Nanobody edits against a HicA family toxin

A tyrosine sits among glutamates on one helix of our target, a type II toxin-antitoxin system HicA family toxin from Bacillota. The binder, a 123-residue nanobody, lies against this helix.

Target sequence: MSKIEKLIAKIENYKSGNKIEFSDLEKYLKYSGFKKKKQNGTSHVIFTHDLLDRPFPIPKHGNSVKEVYVKKAVELVEEINYRKEER

Starting nanobody: QVQLVESGGGMVQPGGSLRLSCAASGFAISDYVMHWVRRAPGKGPEWVSTIFGFSGSIYYADSVKGRFTISRDNAKNTLYLQMNSLKPEDTALYYCAKGNRIRGHRPDGYAYWGQGTQVTVSS

In silico complex, binder last:
Amino acid sequence: MSKIEKLIAKIENYKSGNKIEFSDLEKYLKYSGFKKKKQNGTSHVIFTHDLLDRPFPIPKHGNSVKEVYVKKAVELVEEINYRKEER
Amino acid sequence: QVQLVESGGGMVQPGGSLRLSCAASGFAISDYVMHWVRRAPGKGPEWVSTIFGFSGSIYYADSVKGRFTISRDNAKNTLYLQMNSLKPEDTALYYCAKGNRIRGHRPDGYAYWGQGTQVTVSS
């Protein structure tokens, strides 16, 4: 498997108790077509995608991300895939 | 332990309506992608509708758009499918599914599902 395929598998098969680095989640989102926005005066990193109606903010606290944001990211990528197949 | 129990099926004439329920236990339906899937006689599973847990976005198969409505009551931990203007081709075993993925408008193999509720539409 390629490096990106290994990353996708790591993120999408995420299990509770495993740590996911923010940089890995960022790579997953970028590979899935998200763009990163800088937001003044906040610890959140904002990701956007042309096929989604709302931005996806993720708090950056050190190197890892909370489980809820990994689950949300996987769900959003699934919604993007659905919308790509629709149009 | 995850459990999904479907109910509300029955026999109905073409043009009729039914409301299906899916009572969930062992998890909060608001946290997960939830689906309705059906299996017609002699056919494999067919995706019907999806509601996304976090976004709340709703999607339908083309064959049911405008006739079926997915909804949920998070306080009762229950998923619903309101089926209107029913057609004979809607005859199937309907089940709800818990899953994280939609692949080509079909159920993902990772989903949990119940035993189903039979819907029969006949003239």
């Amino acid at each position: 498997m390629s490096k990106i395929e290994k990353l996708i598998a790591k993120i999408e098969n995420y299990k509770s108790g495993n740590k996911i680095e923010f940089s890995d989640l960022e790579k997953y989102l970028k590979y899935s077509g998200f763009k990163k926005k800088k937001q003044n005066g906040t610890s959140h990193v904002i990701f956007t995608h042309d096929l989604l109606d709302r931005p996806f903010p993720i708090p950056k606290h050190g190197n890892s991300v909370k489980e809820v944001y990994v689950k949300k990211a996987v769900e959003l990528v699934e919604e993007i895939n659905y919308r790509k197949e629709e149009r | 332990q995850v459990q999904l129990v479907e109910s509300g099926g029955g026999m109905v004439q073409p043009g009729g309506s039914l409301r299906l329920s899916c009572a969930a236990s062992g998890f909060a339906i608001s946290d997960y992608v939830m689906h309705w899937v059906r299996r017609a006689p002699g056919k494999g599973p067919e995706w019907v509708s999806t509601i996304f847990g976090f976004s709340g976005s709703i999607y339908y198969a083309d064959s049911v758009k405008g006739r079926f409505t997915i909804s949920r009551d998070n306080a009762k931990n229950t998923l619903y499918l309101q089926m209107n203007s029913l057609k004979p081709e809607d005859t199937a075993l309907y089940y709800c599914a818990k899953g994280n993925r939609i692949r080509g408008h079909r159920p993902d193999g990772y989903a949990y599902w119940g035993q189903g509720t039979q819907v029969t539409v006949s003239s």

The tyrosine is target Y82. Numbering is sequential along each chain and follows no antibody scheme. All structures and binding changes here are computed predictions, not laboratory measurements. Each variant is built on and compared with the template, the best design so far.

We begin with S55T/Y59F in the binder's CDR2 loop. S55 hydrogen-bonds to target E75 and E79, while Y59 bonds to target E79 and R83 and lies against Y82. Basically, the pair pushes predicted binding sharply upward, and this becomes the template. T55 bonds to and rests on E79, F59 loses its hydrogen bonds but reaches target E86, and binder T50 and F52 now meet Y82. Better packing may be the reason, though neither edit can take sole credit.

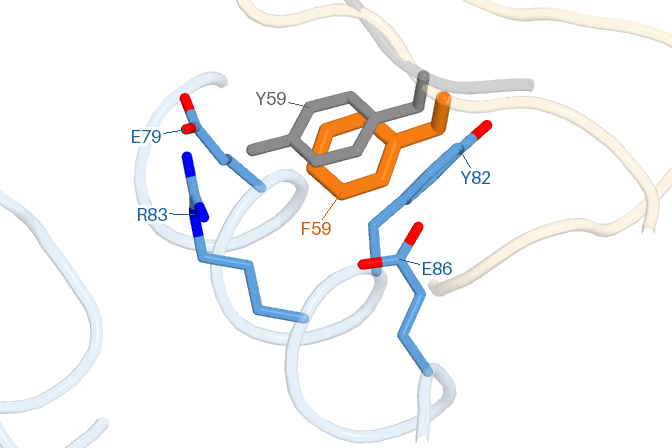
Y59F beside target E79, Y82, R83 and E86, with the old side chain gray, the new one orange and target residues blue. The close-ups each come from a single predicted structure, whose polar contacts are dashed; only those that persist from model to model count as bonds in the text.

F54N replaces a CDR2 ring that lies against target K71, K72 and E75. In this variant, the binder's modelled hold is far weaker, and the template stays. No reliable pose emerges. A small polar amide probably cannot cover the hydrocarbon stretches of those side chains as a ring does.

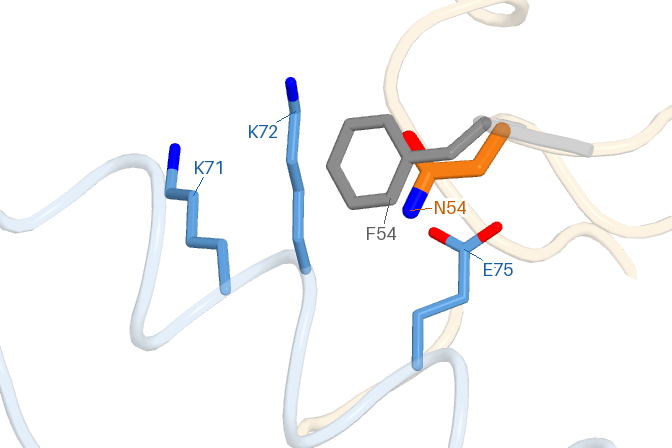
F54N beside target K71, K72 and E75.

F54Y/I102G/R103F changes the same ring and two CDR3 residues: I102, which touches target E78, and R103, which forms a salt bridge with target E12. The predicted effect on binding is positive, and all three edits carry forward. Y54 lies against target F56, K72 and L76, while G102 and F103 only graze the surface. Binder R101 gains contacts with target Y14, so the benefit could come from either loop.

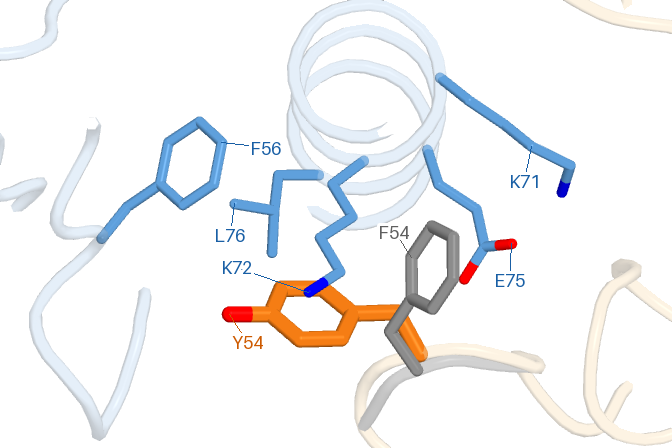
F54Y beside target F56, K71, K72, E75 and L76.

T50W/F59V alters two CDR2 residues that both touch target Y82. Basically, it drives computed binding steeply downward and is dropped. Without a dependable pose, we can only suspect that tryptophan crowds Y82, that valine covers too little of the helix, or both.

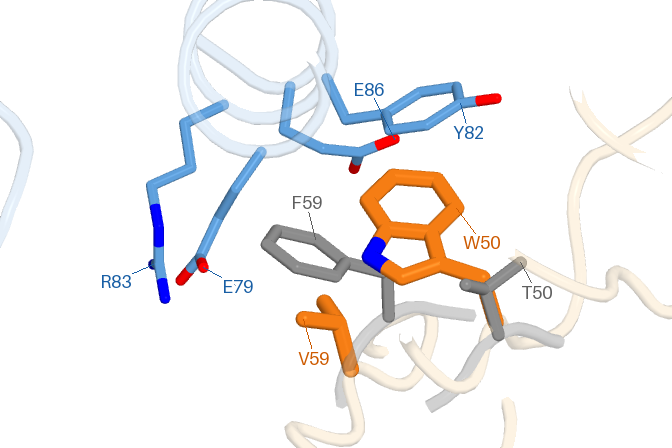
T50W and F59V beside target E79, Y82, R83 and E86.

T55Y/R101Y puts rings where T55 bonds to target E79 and R101 bonds to target Y14. In this variant, the predicted hold is weaker, so the template stands. Y55 meets target E75 and L76, and Y101 settles on V74, E75 and E78. The new packing apparently fails to repay the lost hydrogen bonds.

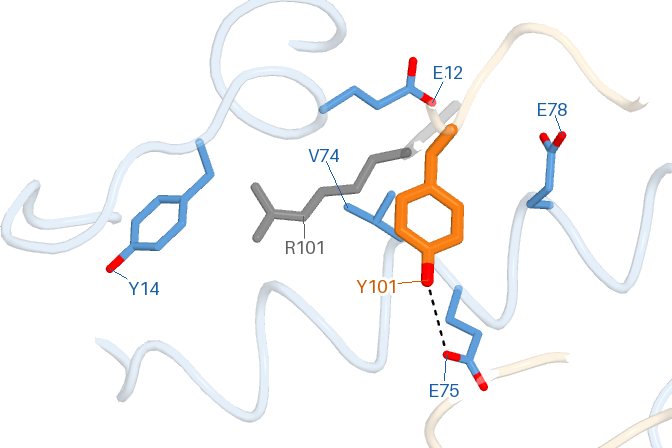
R101Y beside target E12, Y14, V74, E75 and E78.

Y32F removes the hydroxyl from a CDR1 ring resting on target K71. Its expected effect on binding is neutral, and it is not kept. F32 makes the same contact, suggesting that the hydroxyl contributes little.

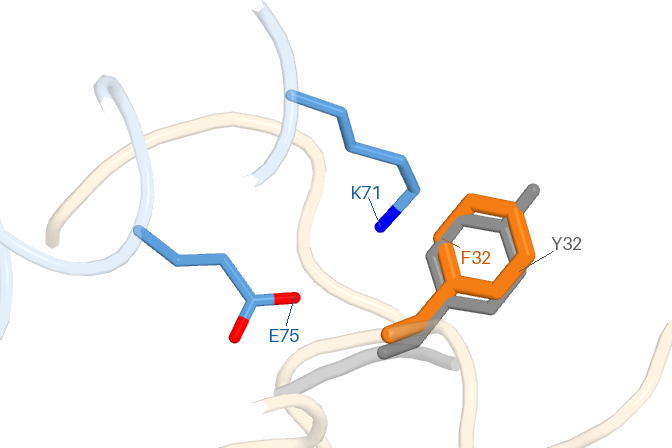
Y32F beside target K71 and E75.

Y32R/T50F/T55S edits residues that touch target K71, Y82 and E79, respectively. Basically, the trio sends predicted binding far downward and is set aside. R32 finds no lasting partner, although F50 still touches Y82 and S55 still bonds to E79. Binder D31, V33 and framework W47 all lose contacts. A positive charge near K71 or extra bulk near Y82 could be responsible, as could the loss of threonine's packing.

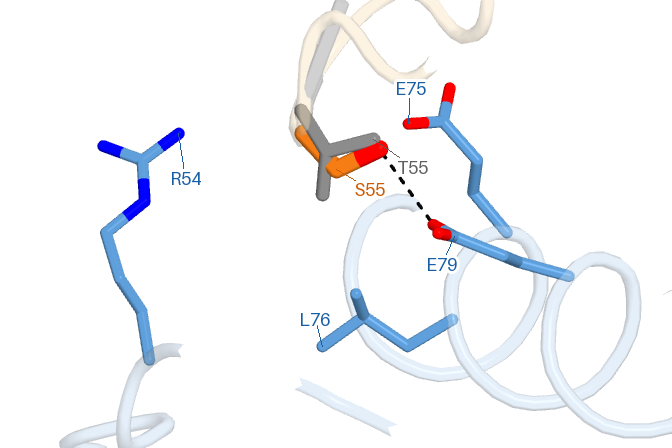
T55S beside target R54, E75, L76 and E79.

F103R returns arginine to a CDR3 position where phenylalanine only brushes target E78. In this variant, the modelled hold is stronger, and it becomes the template. R103 regains the salt bridge with target E12, binder R101 bonds to the E12 backbone, and the backbone of binder G102 bonds to E78. Pairing opposite charges seems to anchor the loop. The earlier triple edit therefore probably gained in spite of R103F.

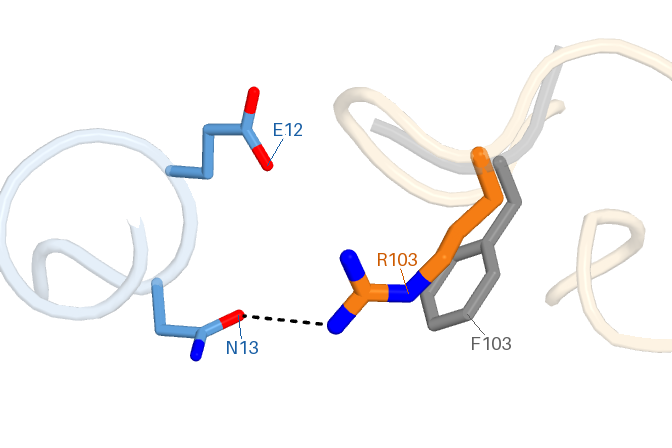
F103R beside target E12 and N13.

F52R/Y54M/G104P spans two loops. In CDR2, F52 lies across target E75, E78, E79 and Y82, and Y54 against target F56, K72 and L76. In CDR3, the G104 backbone bonds to E78. The computed effect is strongly negative, and the template is unchanged. No trustworthy pose remains. Losing two rings could matter, as could proline's lack of a backbone NH.

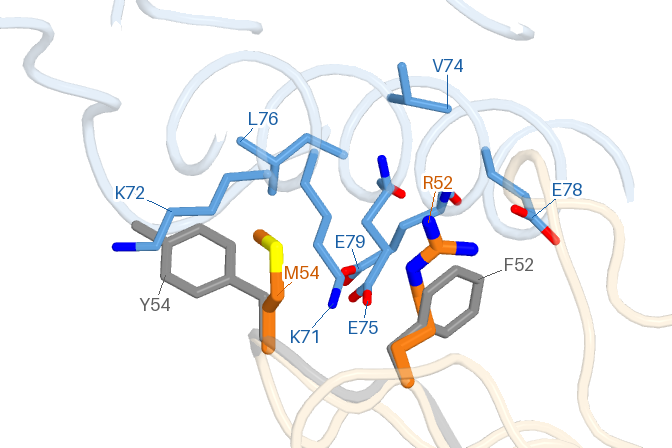
F52R and Y54M, laid onto the earlier design's pose, beside target K71, K72, V74, E75, L76, E78 and E79.

T50V swaps a hydroxyl for a methyl where threonine touches and hydrogen-bonds to target Y82. Basically, it moves predicted binding nowhere, and T50 stays. V50 still touches the ring, and binder H105 gains a hydrogen bond to it. Size may count for more than polarity here, or the new bond may compensate.

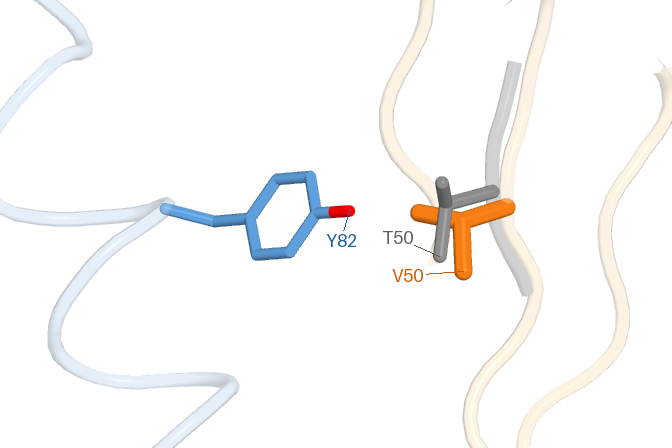
T50V beside target Y82.

G102I restores the starting isoleucine where the glycine backbone bonds to target E78. In this variant, the expected hold is weaker, so glycine remains. I102 only skims E78 and Y82, and binder R101 loses its bonds to the target backbone at E12 and Y14. Glycine probably lets CDR3 take a shape that positions its neighbor well.

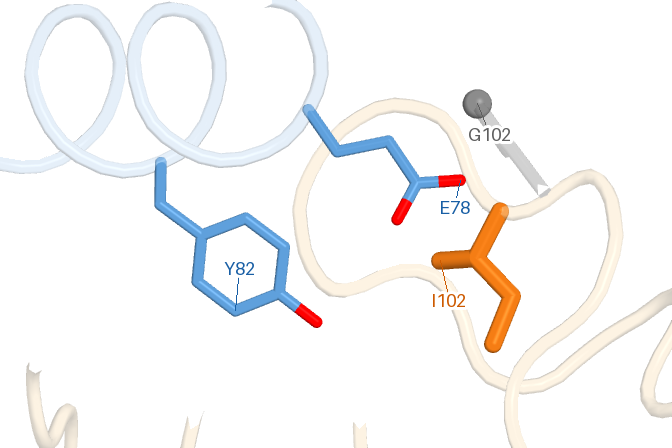
G102I beside target E78 and Y82, with the old binder laid onto the new pose.

F52H/G104N puts polar side chains in place of the ring spanning target E75 to Y82 and the glycine bonded to target E78. The predicted effect is heavily negative, and neither edit is kept. The pose is too uncertain for contacts to show which is responsible.

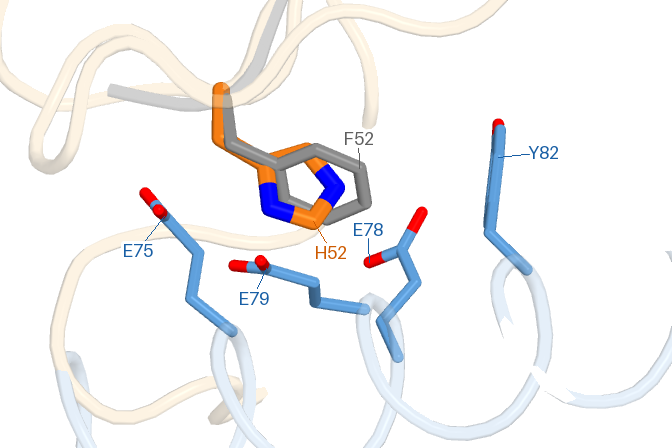
F52H, laid onto the earlier design's pose, beside target E75, E78, E79 and Y82.

S57I/R101K changes a CDR2 serine bonded to target E79 and R83, and the arginine that reaches target E12, Y14 and V74. Basically, the pair pulls modelled binding a long way down and is discarded. There is no reliable pose to inspect. Isoleucine lacks serine's hydroxyl, and lysine keeps the charge without arginine's spread of hydrogen-bond donors, so either could be costly.

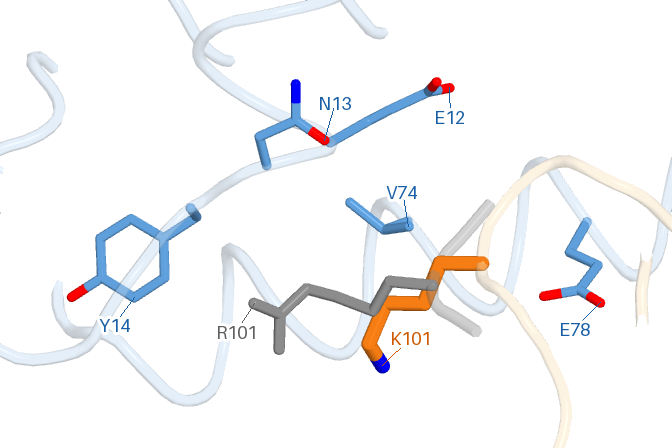
R101K beside target E12, N13, Y14, V74 and E78.

G104W puts the largest side chain on the CDR3 glycine that bonds to target E78. In this variant, the computed hold is weaker, and the template stays. W104 makes no consistent contact, while binder H105 loses hydrogen bonds to target Y82 and E85. The bulk seems to disturb the loop and offer nothing in return.

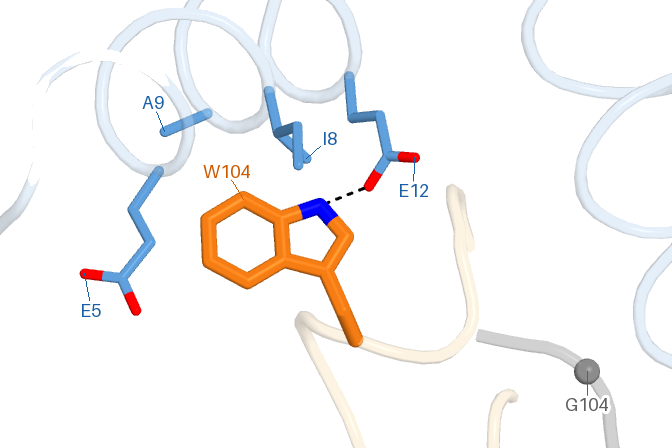
G104W beside target E5, I8, A9 and E12, with the old binder laid onto the new pose.

F52K places a positive charge where the ring covers target E75, E78, E79 and Y82. Its predicted effect is strongly negative, so F52 is retained. No convincing pose is found. Although these glutamates are acidic, their hydrocarbon stems and Y82 probably form a surface better suited to a flat, nonpolar ring than to a countercharge.

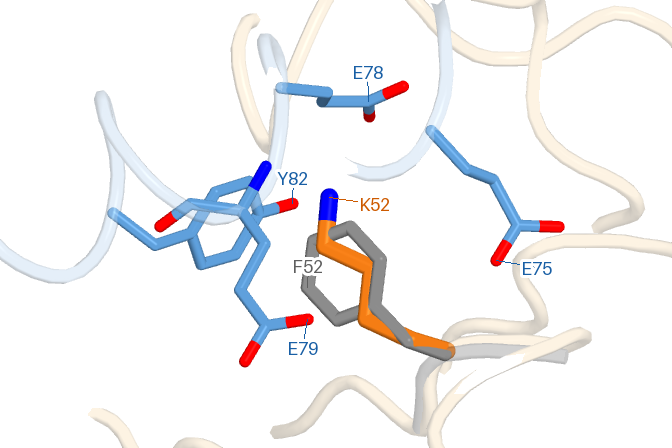
F52K, laid onto the earlier design's pose, beside target E75, E78, E79 and Y82.

V33N/G104V edits a CDR1 valine resting on target E75, along with the glycine bonded to target E78. Basically, it pushes expected binding far downward and is not carried forward. N33 keeps the E75 contact and bonds to E78, and V104 touches target N81. However, binder G53 and G102 lose their backbone bonds to the helix, which may outweigh the additions.

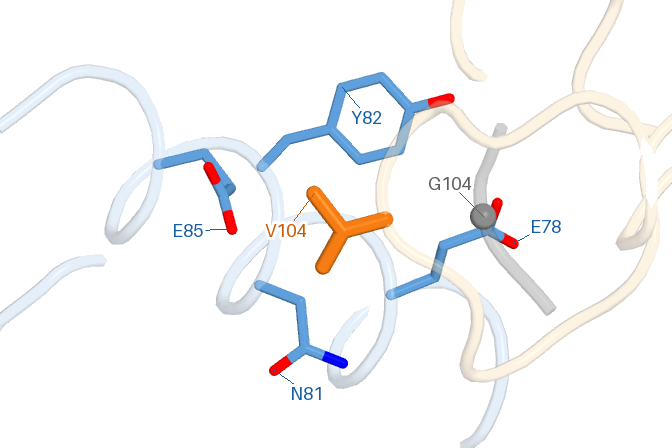
G104V, made together with V33N, beside target E78, N81, Y82 and E85.

G104V alone replaces that same glycine at target E78. In this variant, the predicted hold is weaker, and the template stands. V104 leans on target Y82, but the E78 bond is gone, and binder R101 and H105 lose contacts too. Again the loop seems to need glycine. The loss is smaller than with the double edit, suggesting that V33N adds a cost of its own.

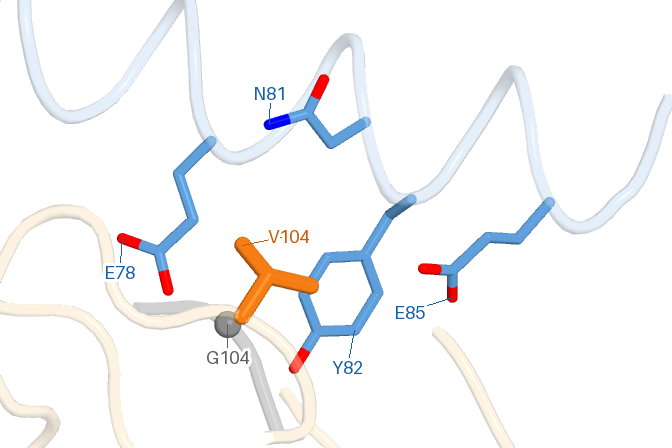
G104V beside target E78, N81, Y82 and E85.

The best design overall is the template reached with F103R. It differs from the start by F54Y/S55T/Y59F/I102G, has a confidently modelled interface, and is predicted to bind far better.

Final nanobody: QVQLVESGGGMVQPGGSLRLSCAASGFAISDYVMHWVRRAPGKGPEWVSTIFGYTGSIFYADSVKGRFTISRDNAKNTLYLQMNSLKPEDTALYYCAKGNRGRGHRPDGYAYWGQGTQVTVSS

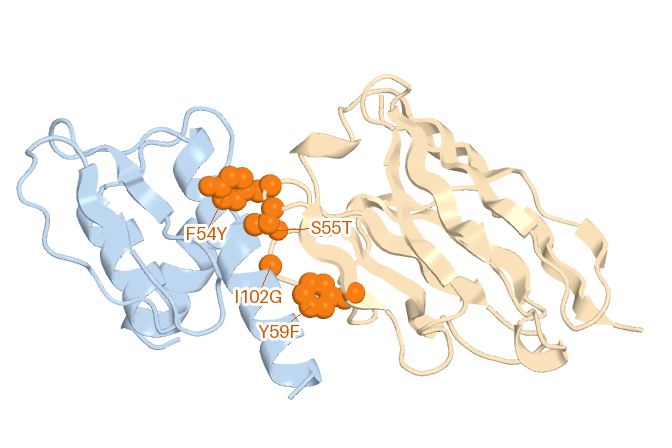
The final complex, with the target pale blue, the binder pale orange and side chains that differ from the start as orange spheres.

Against this target, the predictions favor aromatic CDR2 side chains along the helix: F52 over the glutamates and Y82, a ring at 54 near K72, and F59 over the stretch from E79 to E86. Between them, the small hydroxyl residues T55 and S57 bond to target E79. The support for positions 55, 57 and 59, and for tyrosine over phenylalanine at 54, comes only from combined edits. Binder position 50 accepts threonine or valine, and 32 accepts tyrosine or phenylalanine.

In CDR3, the predictions favor arginine at 103 to pair with target E12, probably arginine at 101 to reach target Y14, and glycines at 102 and 104 whose backbones bond to target E78. They argue against bulk at those glycines and against trading the rings at 52 and 54 for charged or small polar side chains. Less certainly, they also disfavor large rings at 50 and asparagine at 33.